The starting design is a 120-residue nanobody directed at a ParA family protein from Bradyrhizobium. The structures and outcomes described here are all computed, and none has been measured.

Target sequence: MHVLALVTQKGGSGKSTLAVGIAVAAMGNGERVAIVEADPQGTISKWKERRGHPYPRVVRISDPAEIEVALVSLEAEGIWLTVIDTAATNNALAVIAIARGDLCLIPVRPSLADIEAAIPTLIAIRRLNRRFAFVL

Starting nanobody, numbered sequentially rather than by an antibody scheme: EVQLAESGGGLVEPGGSLRLSCAASGRTSSIETMGWGRQAPGKQRELVATINRKGTPGYVDSVKGRFTISRDNAKNTVYLQMNSLKPEDTAVYYCNALIPDDPYTYSISWGQGTQVTVSS

Modelled complex:
Amino acid sequence: MHVLALVTQKGGSGKSTLAVGIAVAAMGNGERVAIVEADPQGTISKWKERRGHPYPRVVRISDPAEIEVALVSLEAEGIWLTVIDTAATNNALAVIAIARGDLCLIPVRPSLADIEAAIPTLIAIRRLNRRFAFVL
Amino acid sequence: EVQLAESGGGLVEPGGSLRLSCAASGRTSSIETMGWGRQAPGKQRELVATINRKGTPGYVDSVKGRFTISRDNAKNTVYLQMNSLKPEDTAVYYCNALIPDDPYTYSISWGQGTQVTVSS
Repeated sequence: MHVLALVTQKGGSGKSTLAVGIAVAAMGNGERVAIVEADPQGTISKWKERRGHPYPRVVRISDPAEIEVALVSLEAEGIWLTVIDTAATNNALAVIAIARGDLCLIPVRPSLADIEAAIPTLIAIRRLNRRFAFVL
Repeated sequence: EVQLAESGGGLVEPGGSLRLSCAASGRTSSIETMGWGRQAPGKQRELVATINRKGTPGYVDSVKGRFTISRDNAKNTVYLQMNSLKPEDTAVYYCNALIPDDPYTYSISWGQGTQVTVSS
């Protein structure tokens, strides 16, 4: 199972919209996809309620131990890709999401100030020996 | 709507064995995955083992070969057989279940926990 972690220090960067877009696009190859929603706002869960489809599977979590429970359960179900959408303000969940991500995506605006503000997140990703990409 | 009740914890010597049980009640027909986590004093709660409705188990590396998870779907009960216990296994053990919040969204429910103490 592939794991994609969305990691940002800023709210309102379109992170949840990106998570949904990636998950739906990945399903186009006939693969099963899931989203792990760590954000307490529940934006993805509200979207999923309106969608009315079994996939992407959405699992809501509220503590760091629940990330691992979700990932093991989803792999056993035959999920090919899981997207982890973290809360911008929860460093414990972000650290675990980075550690479990095969790739970390960092949504940023195309500005020097926003890219510089992402440097602490990038340092954490590099210390955990994870691959990353910025998304505009 | 799902309630989890753990039992079987206790005090045991190193190298000993315990069997934990967790009975689920309420809307149990919707439970796809059950499992166990544990929390040692001053540490984060961690995953131990999971089992899906088909009986497929999963384990963390630290308990592989020592712990066995099993499930009785007719009784809505999950078991954790813990062998070759070490002092490092001392923790509160929590049952968990992946449950639907609505038709297509899931969350994780936890029991109240049972204490396991491994000491000489």

The nanobody's CDR3 lies along a target strand, with Tyr106 hydrogen-bonded backbone to backbone with the target's Val58 and Arg60. On an adjoining target helix, the binder's Leu47, Thr50, Ile108 and Trp110 cover a hydrophobic patch around Val69 and Val72. Framework Arg45 forms a salt bridge with the target's Asp63, and Trp110 hydrogen-bonds to its Glu66. Each mutant is made from, and compared with, the best design so far, called the incumbent. Mutated positions are always the binder's.

The first mutant combines Y104D and Y106K in CDR3. Tyr104 rests against the target's Lys48 and its Gly52–Pro54 loop, and Tyr106 against Arg57 and Val59. Predicted binding is essentially unchanged. Asp104 touches only Lys48, and Lys106 puts a positive charge beside Arg57 but keeps the backbone pairing, suggesting that neither ring is essential.

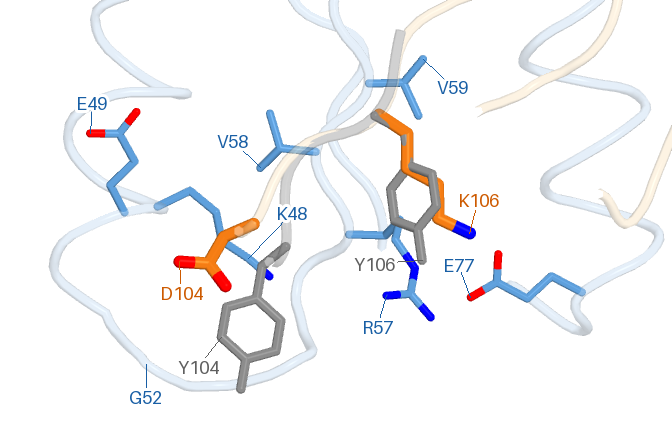
Y104D and Y106K near target Lys48 and Arg57, with old side chains gray, new ones orange and target residues blue. Each close-up shows one of several predicted models, with close polar atoms joined by dashes; a bond that most other predictions lack is treated as absent in the text.

N96R replaces a CDR3 asparagine that only grazes the target's Val69. The mutant is expected to be a far weaker binder. No reliable pose emerges, probably because a long, charged side chain cannot be accommodated against the hydrophobic face of the helix.

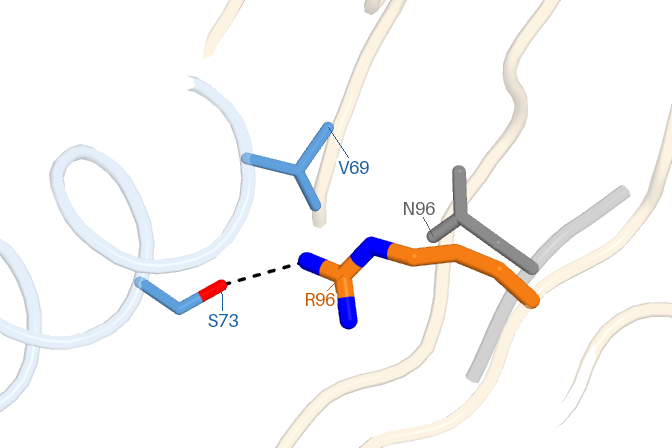
N96R with target Val69 and Ser73.

Y106P puts proline in place of the tyrosine that pairs with the target strand. The prediction comes out about level. Proline has no backbone NH to donate, and the pairing disappears. The pose shifts, and new contacts may compensate: the binder's Pro100 meets Arg57, and its Asp101 forms a salt bridge with Lys48.

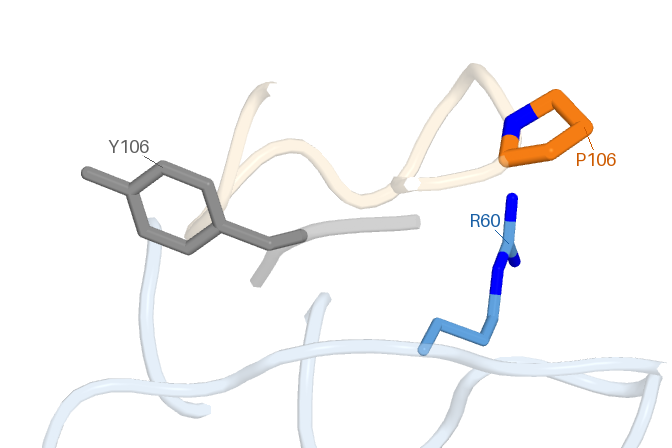
Y106P with target Arg60, the old binder laid onto the new pose.

T105S removes a methyl group from a CDR3 threonine that sits against the target's Val58 and Arg60. Expected binding stays much the same. Serine only brushes Lys48 and Val58, so the threonine's packing seems to contribute little.

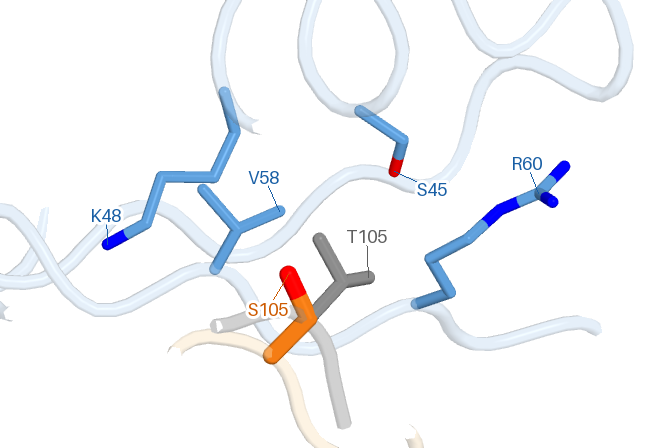
T105S with target Lys48, Val58 and Arg60.

T50Y enlarges a CDR2 residue in contact with the target's Val72. It is predicted to strengthen binding, and the mutant becomes the incumbent. Tyr50 stays on Val72, while the binder's Asn96 settles against Val69 and its Leu98 against Ser73, although Tyr104 loses part of its hold on the target loop. The ring plausibly covers the hydrophobic valine more fully and helps seat the nanobody on the helix.

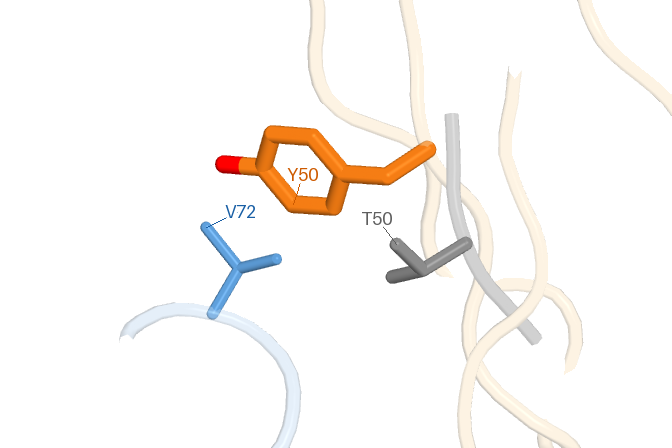
T50Y with target Val72.

T33S and S107G are made together. Thr33, in CDR1, lies against the target's Ser73, and Ser107, in CDR3, lightly touches Val59 and Arg60. The mutant comes out behind in the prediction. Ser33 gains a hydrogen bond to Ser73, but the binder's Leu98 loses Val59 and Ser73, and its Ile108 loses Ala70. A lost methyl group or a more flexible CDR3 backbone could loosen this packing; the two mutations are not separated.

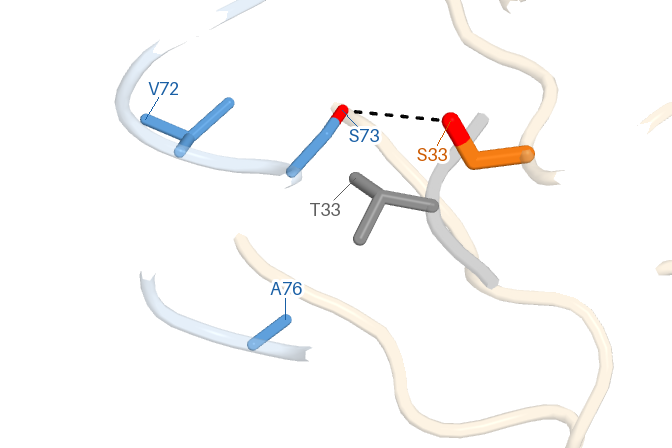
T33S with target Val72, Ser73 and Ala76.

The next mutant carries T105I and Y106E. In the incumbent, Thr105 touches the target's Ser45 and Val58, and Tyr106 lies on Arg57 and Val59. This mutant is expected to be a stronger binder and takes over as incumbent, retaining Tyr50. Ile105 adds contact with Lys48, while Glu106 forms a salt bridge with Arg57 and preserves the backbone pairing. In CDR1, Glu32 and Thr33 now reach the target's Glu77. Added nonpolar surface and a complementary charge are both plausible causes, but neither mutation can be credited alone.

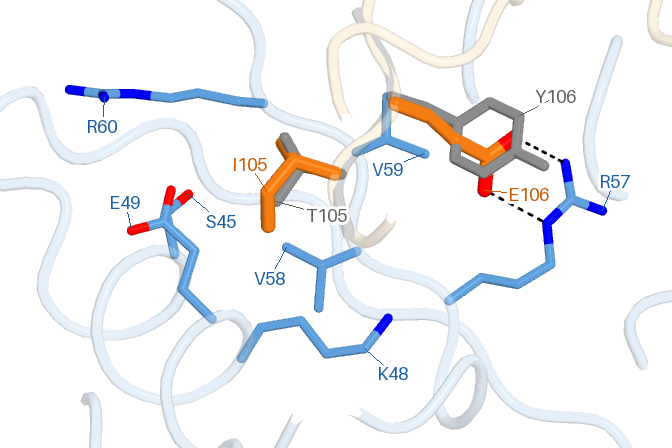
T105I and Y106E with target Ser45, Lys48, Arg57 and Val58.

I108A shortens a CDR3 side chain that spans the target's Glu66, Val69 and Ala70. The mutation is predicted to weaken binding. Alanine reaches only Glu66, and although the binder's Leu98 picks up Ala70, the loss of hydrophobic cover on Val69 is the likely cost.

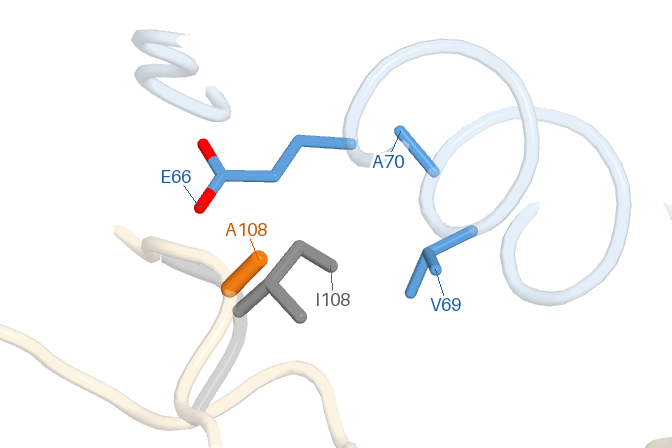
I108A with target Glu66, Val69 and Ala70.

K54R is paired with I108V, altering a CDR2 lysine with no lasting target contact and the same isoleucine on the helix. The mutant and the incumbent are comparable in the prediction. Arg54 also stays off the target. Val108 gives up Ala70 but holds Glu66 and Val69, which appears to be enough.

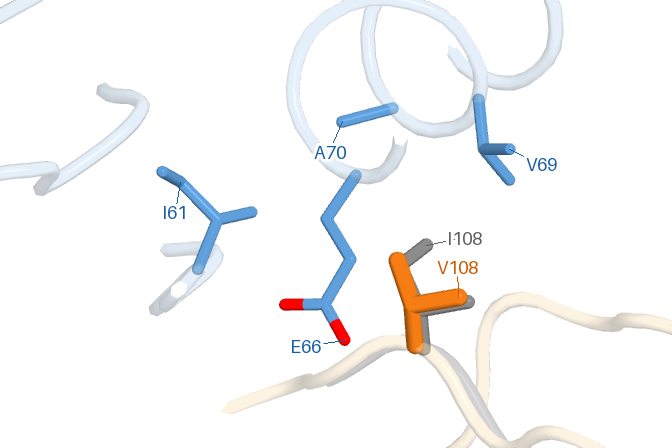
I108V with target Glu66, Val69 and Ala70.

E32N and E106D change the CDR1 glutamate that touches the target's Glu77 and the CDR3 glutamate that bridges to Arg57. No clear change in binding is predicted. Asn32 still meets Glu77, and Asp106 keeps both the salt bridge and the backbone pairing, so the shorter acid seems able to do the same job.

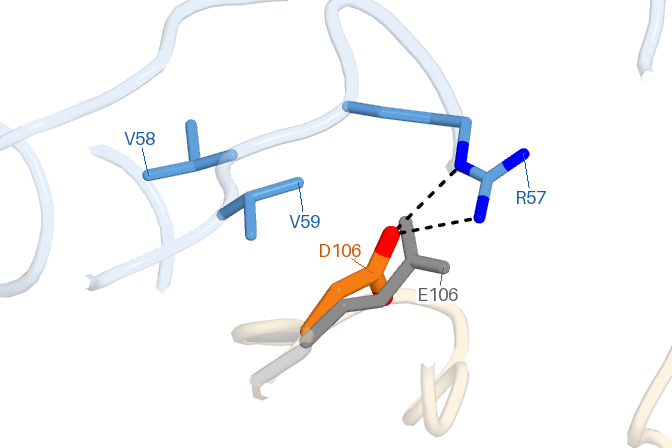
E106D with target Arg57, Val58 and Val59.

Y50K and N96R place positive charges where Tyr50 contacts the target's Val72 and Asn96 contacts Val69. The mutant falls far behind in the prediction and has no dependable pose. N96R alone had a similar effect earlier and could explain this result, leaving the contribution of Lys50 unknown.

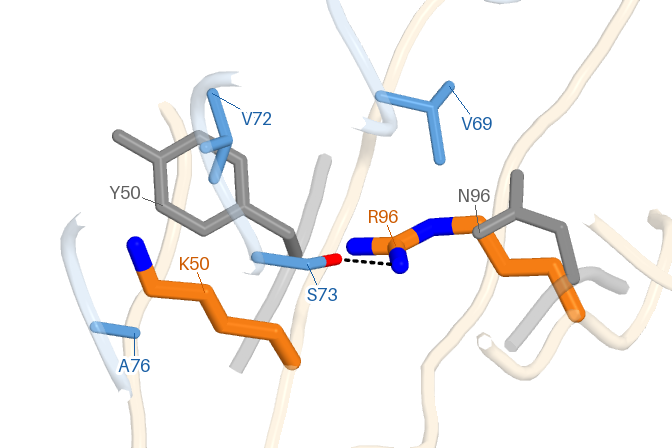
Y50K and N96R with target Val69 and Val72.

I108V on its own trims the isoleucine lying across the target's Glu66, Val69 and Ala70. Predicted binding holds steady. Valine again keeps Glu66 and Val69, and the contrast with alanine suggests that reaching Val69 matters more than reaching Ala70.

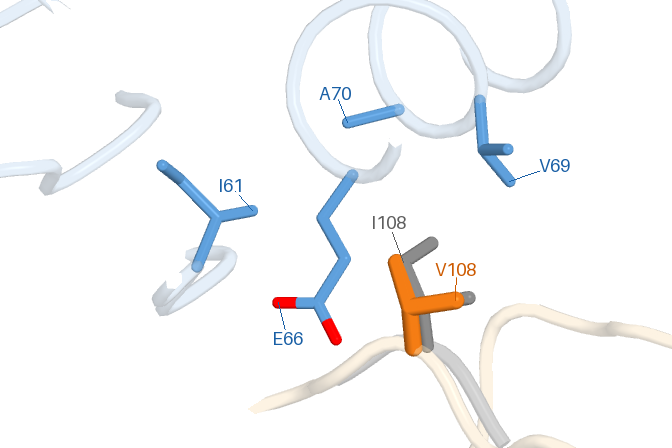
I108V with target Glu66, Val69 and Ala70.

Y104G removes the ring that leans on the target's Lys48, Gly52 and His53 and hydrogen-bonds to the Gly52 backbone. The mutant is expected to bind about as well as the incumbent. Gly104 retains only a backbone hydrogen bond to Lys48. As with aspartate here, the result implies that the ring adds little despite its visible contacts.

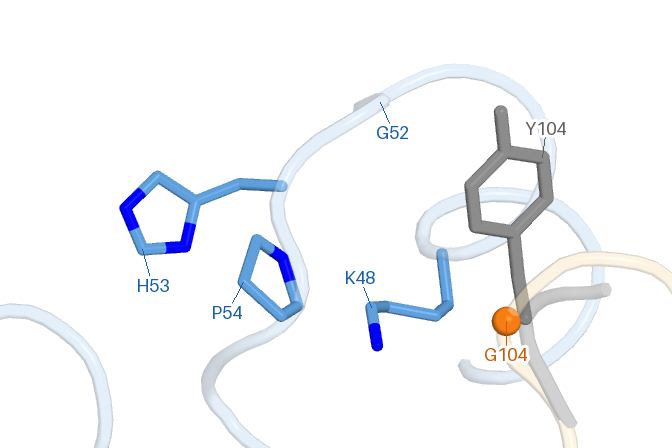
Y104G with target Lys48, Gly52 and His53.

M34R changes a CDR1 methionine that makes no consistent contact with the target. The prediction shows no real difference. Arg34 makes none either, which probably explains the result. Elsewhere, the binder's Asp101 gains a salt bridge with Arg60, and its Ile105 trades Val58 for Glu49.

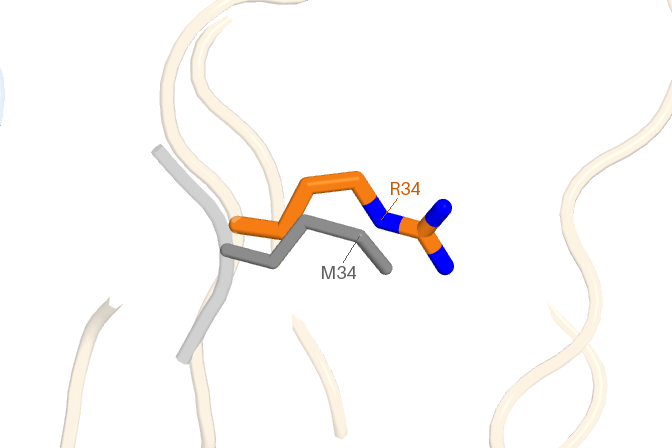
M34R, with no target residue close enough to be drawn.

T33Q lengthens the CDR1 residue that touches the target's Ser73 and hydrogen-bonds to Glu77. It is predicted to leave binding about where it was. Gln33 lies against Val72 and Ser73 and hydrogen-bonds to the Val72 backbone instead, apparently an even exchange.

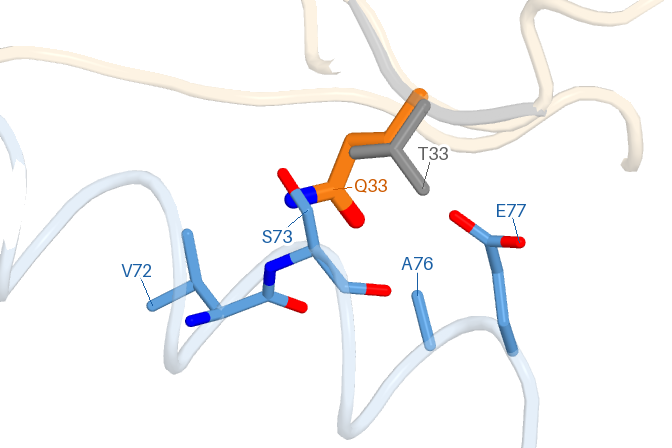
T33Q with target Val72, Ser73 and Glu77.

T56I alters a CDR2 threonine that has no persistent target contact. The mutant draws level with the incumbent in the prediction. Ile56 likewise stays clear of the target, so its added hydrophobic surface presumably has nothing to cover.

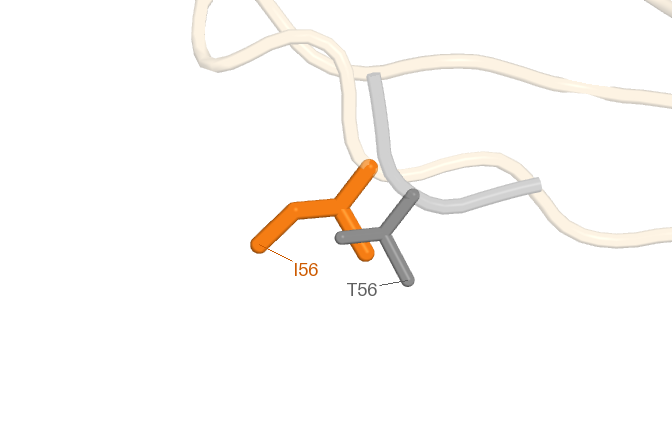
T56I, with no target residue near enough to be drawn.

E32D and T33I modify adjacent CDR1 residues that both contact the target's Glu77, with Thr33 also on Ser73. Expected binding hardly differs. Asp32 sets a like charge close to Glu77, while Ile33 loses the hydrogen bond and rests on Ser73 and Ala76. Either these changes offset one another or the polar contacts at this edge matter little.

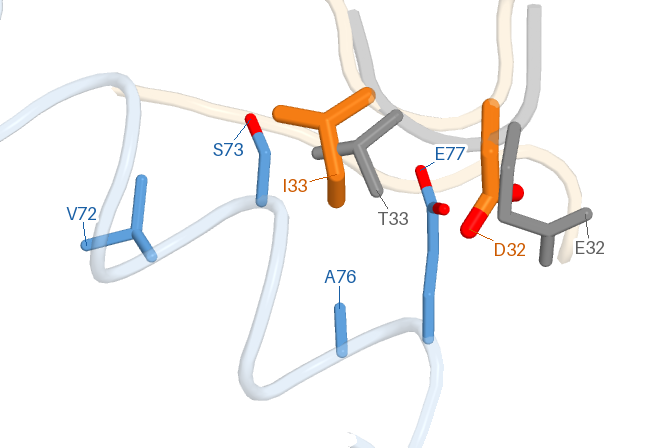
E32D and T33I with target Ser73, Ala76 and Glu77.

T33I is then combined with I108F, replacing the threonine at the target's Ser73 and Glu77 and the isoleucine at Glu66, Val69 and Ala70. The mutant is predicted to be on a par with the incumbent. Ile33 touches Val69 and Ser73, and Phe108 keeps the isoleucine's partners while adding Ile61. The binder's Leu47 loses Val72 and its Glu32 loses Glu77, so the extra bulk may redistribute packing without improving it.

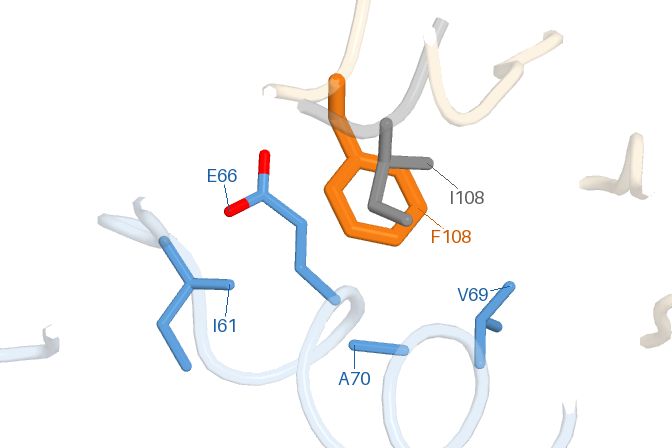
I108F with target Ile61, Glu66, Val69 and Ala70.

The best design overall carries T50Y, T105I and Y106E. It is expected to be a far stronger binder than the starting nanobody, and its interface is modelled with confidence.

Final sequence: EVQLAESGGGLVEPGGSLRLSCAASGRTSSIETMGWGRQAPGKQRELVAYINRKGTPGYVDSVKGRFTISRDNAKNTVYLQMNSLKPEDTAVYYCNALIPDDPYIESISWGQGTQVTVSS

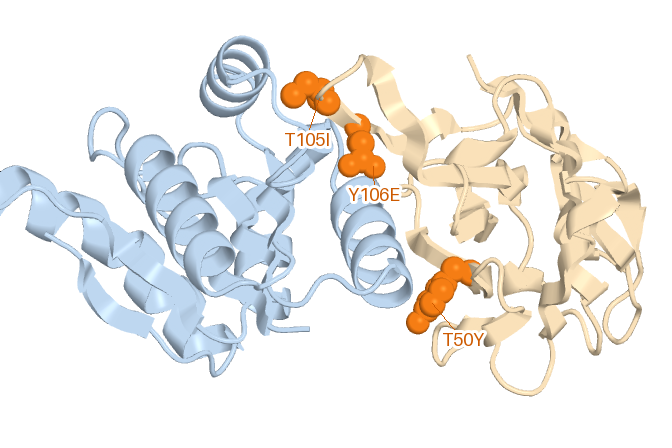
The final complex, with the target pale blue, the binder pale orange and side chains that differ from the start as orange spheres.

For this target, the predictions favor hydrophobic cover on the helix bearing Val69 and Val72. Tyrosine is preferred to threonine at binder position 50, and position 108 needs a nonpolar side chain that reaches Val69: isoleucine or valine serves, as does phenylalanine alongside T33I. Leu47, Leu98 and Trp110 complete this surface and Arg45 pairs with the target's Asp63, although none of these was mutated. Along the target strand, the favored combination is isoleucine at 105 with an acid at 106, which faces Arg57 while its backbone pairs with Val58 and Arg60.

Binder position 104 tolerates even glycine, positions 32 and 33 accept several side chains, and the changes at 34, 54 and 56, away from the target, bring no predicted gain. The predictions argue against alanine at 108, against T33S combined with S107G, and most strongly against arginine in place of the compact, neutral Asn96.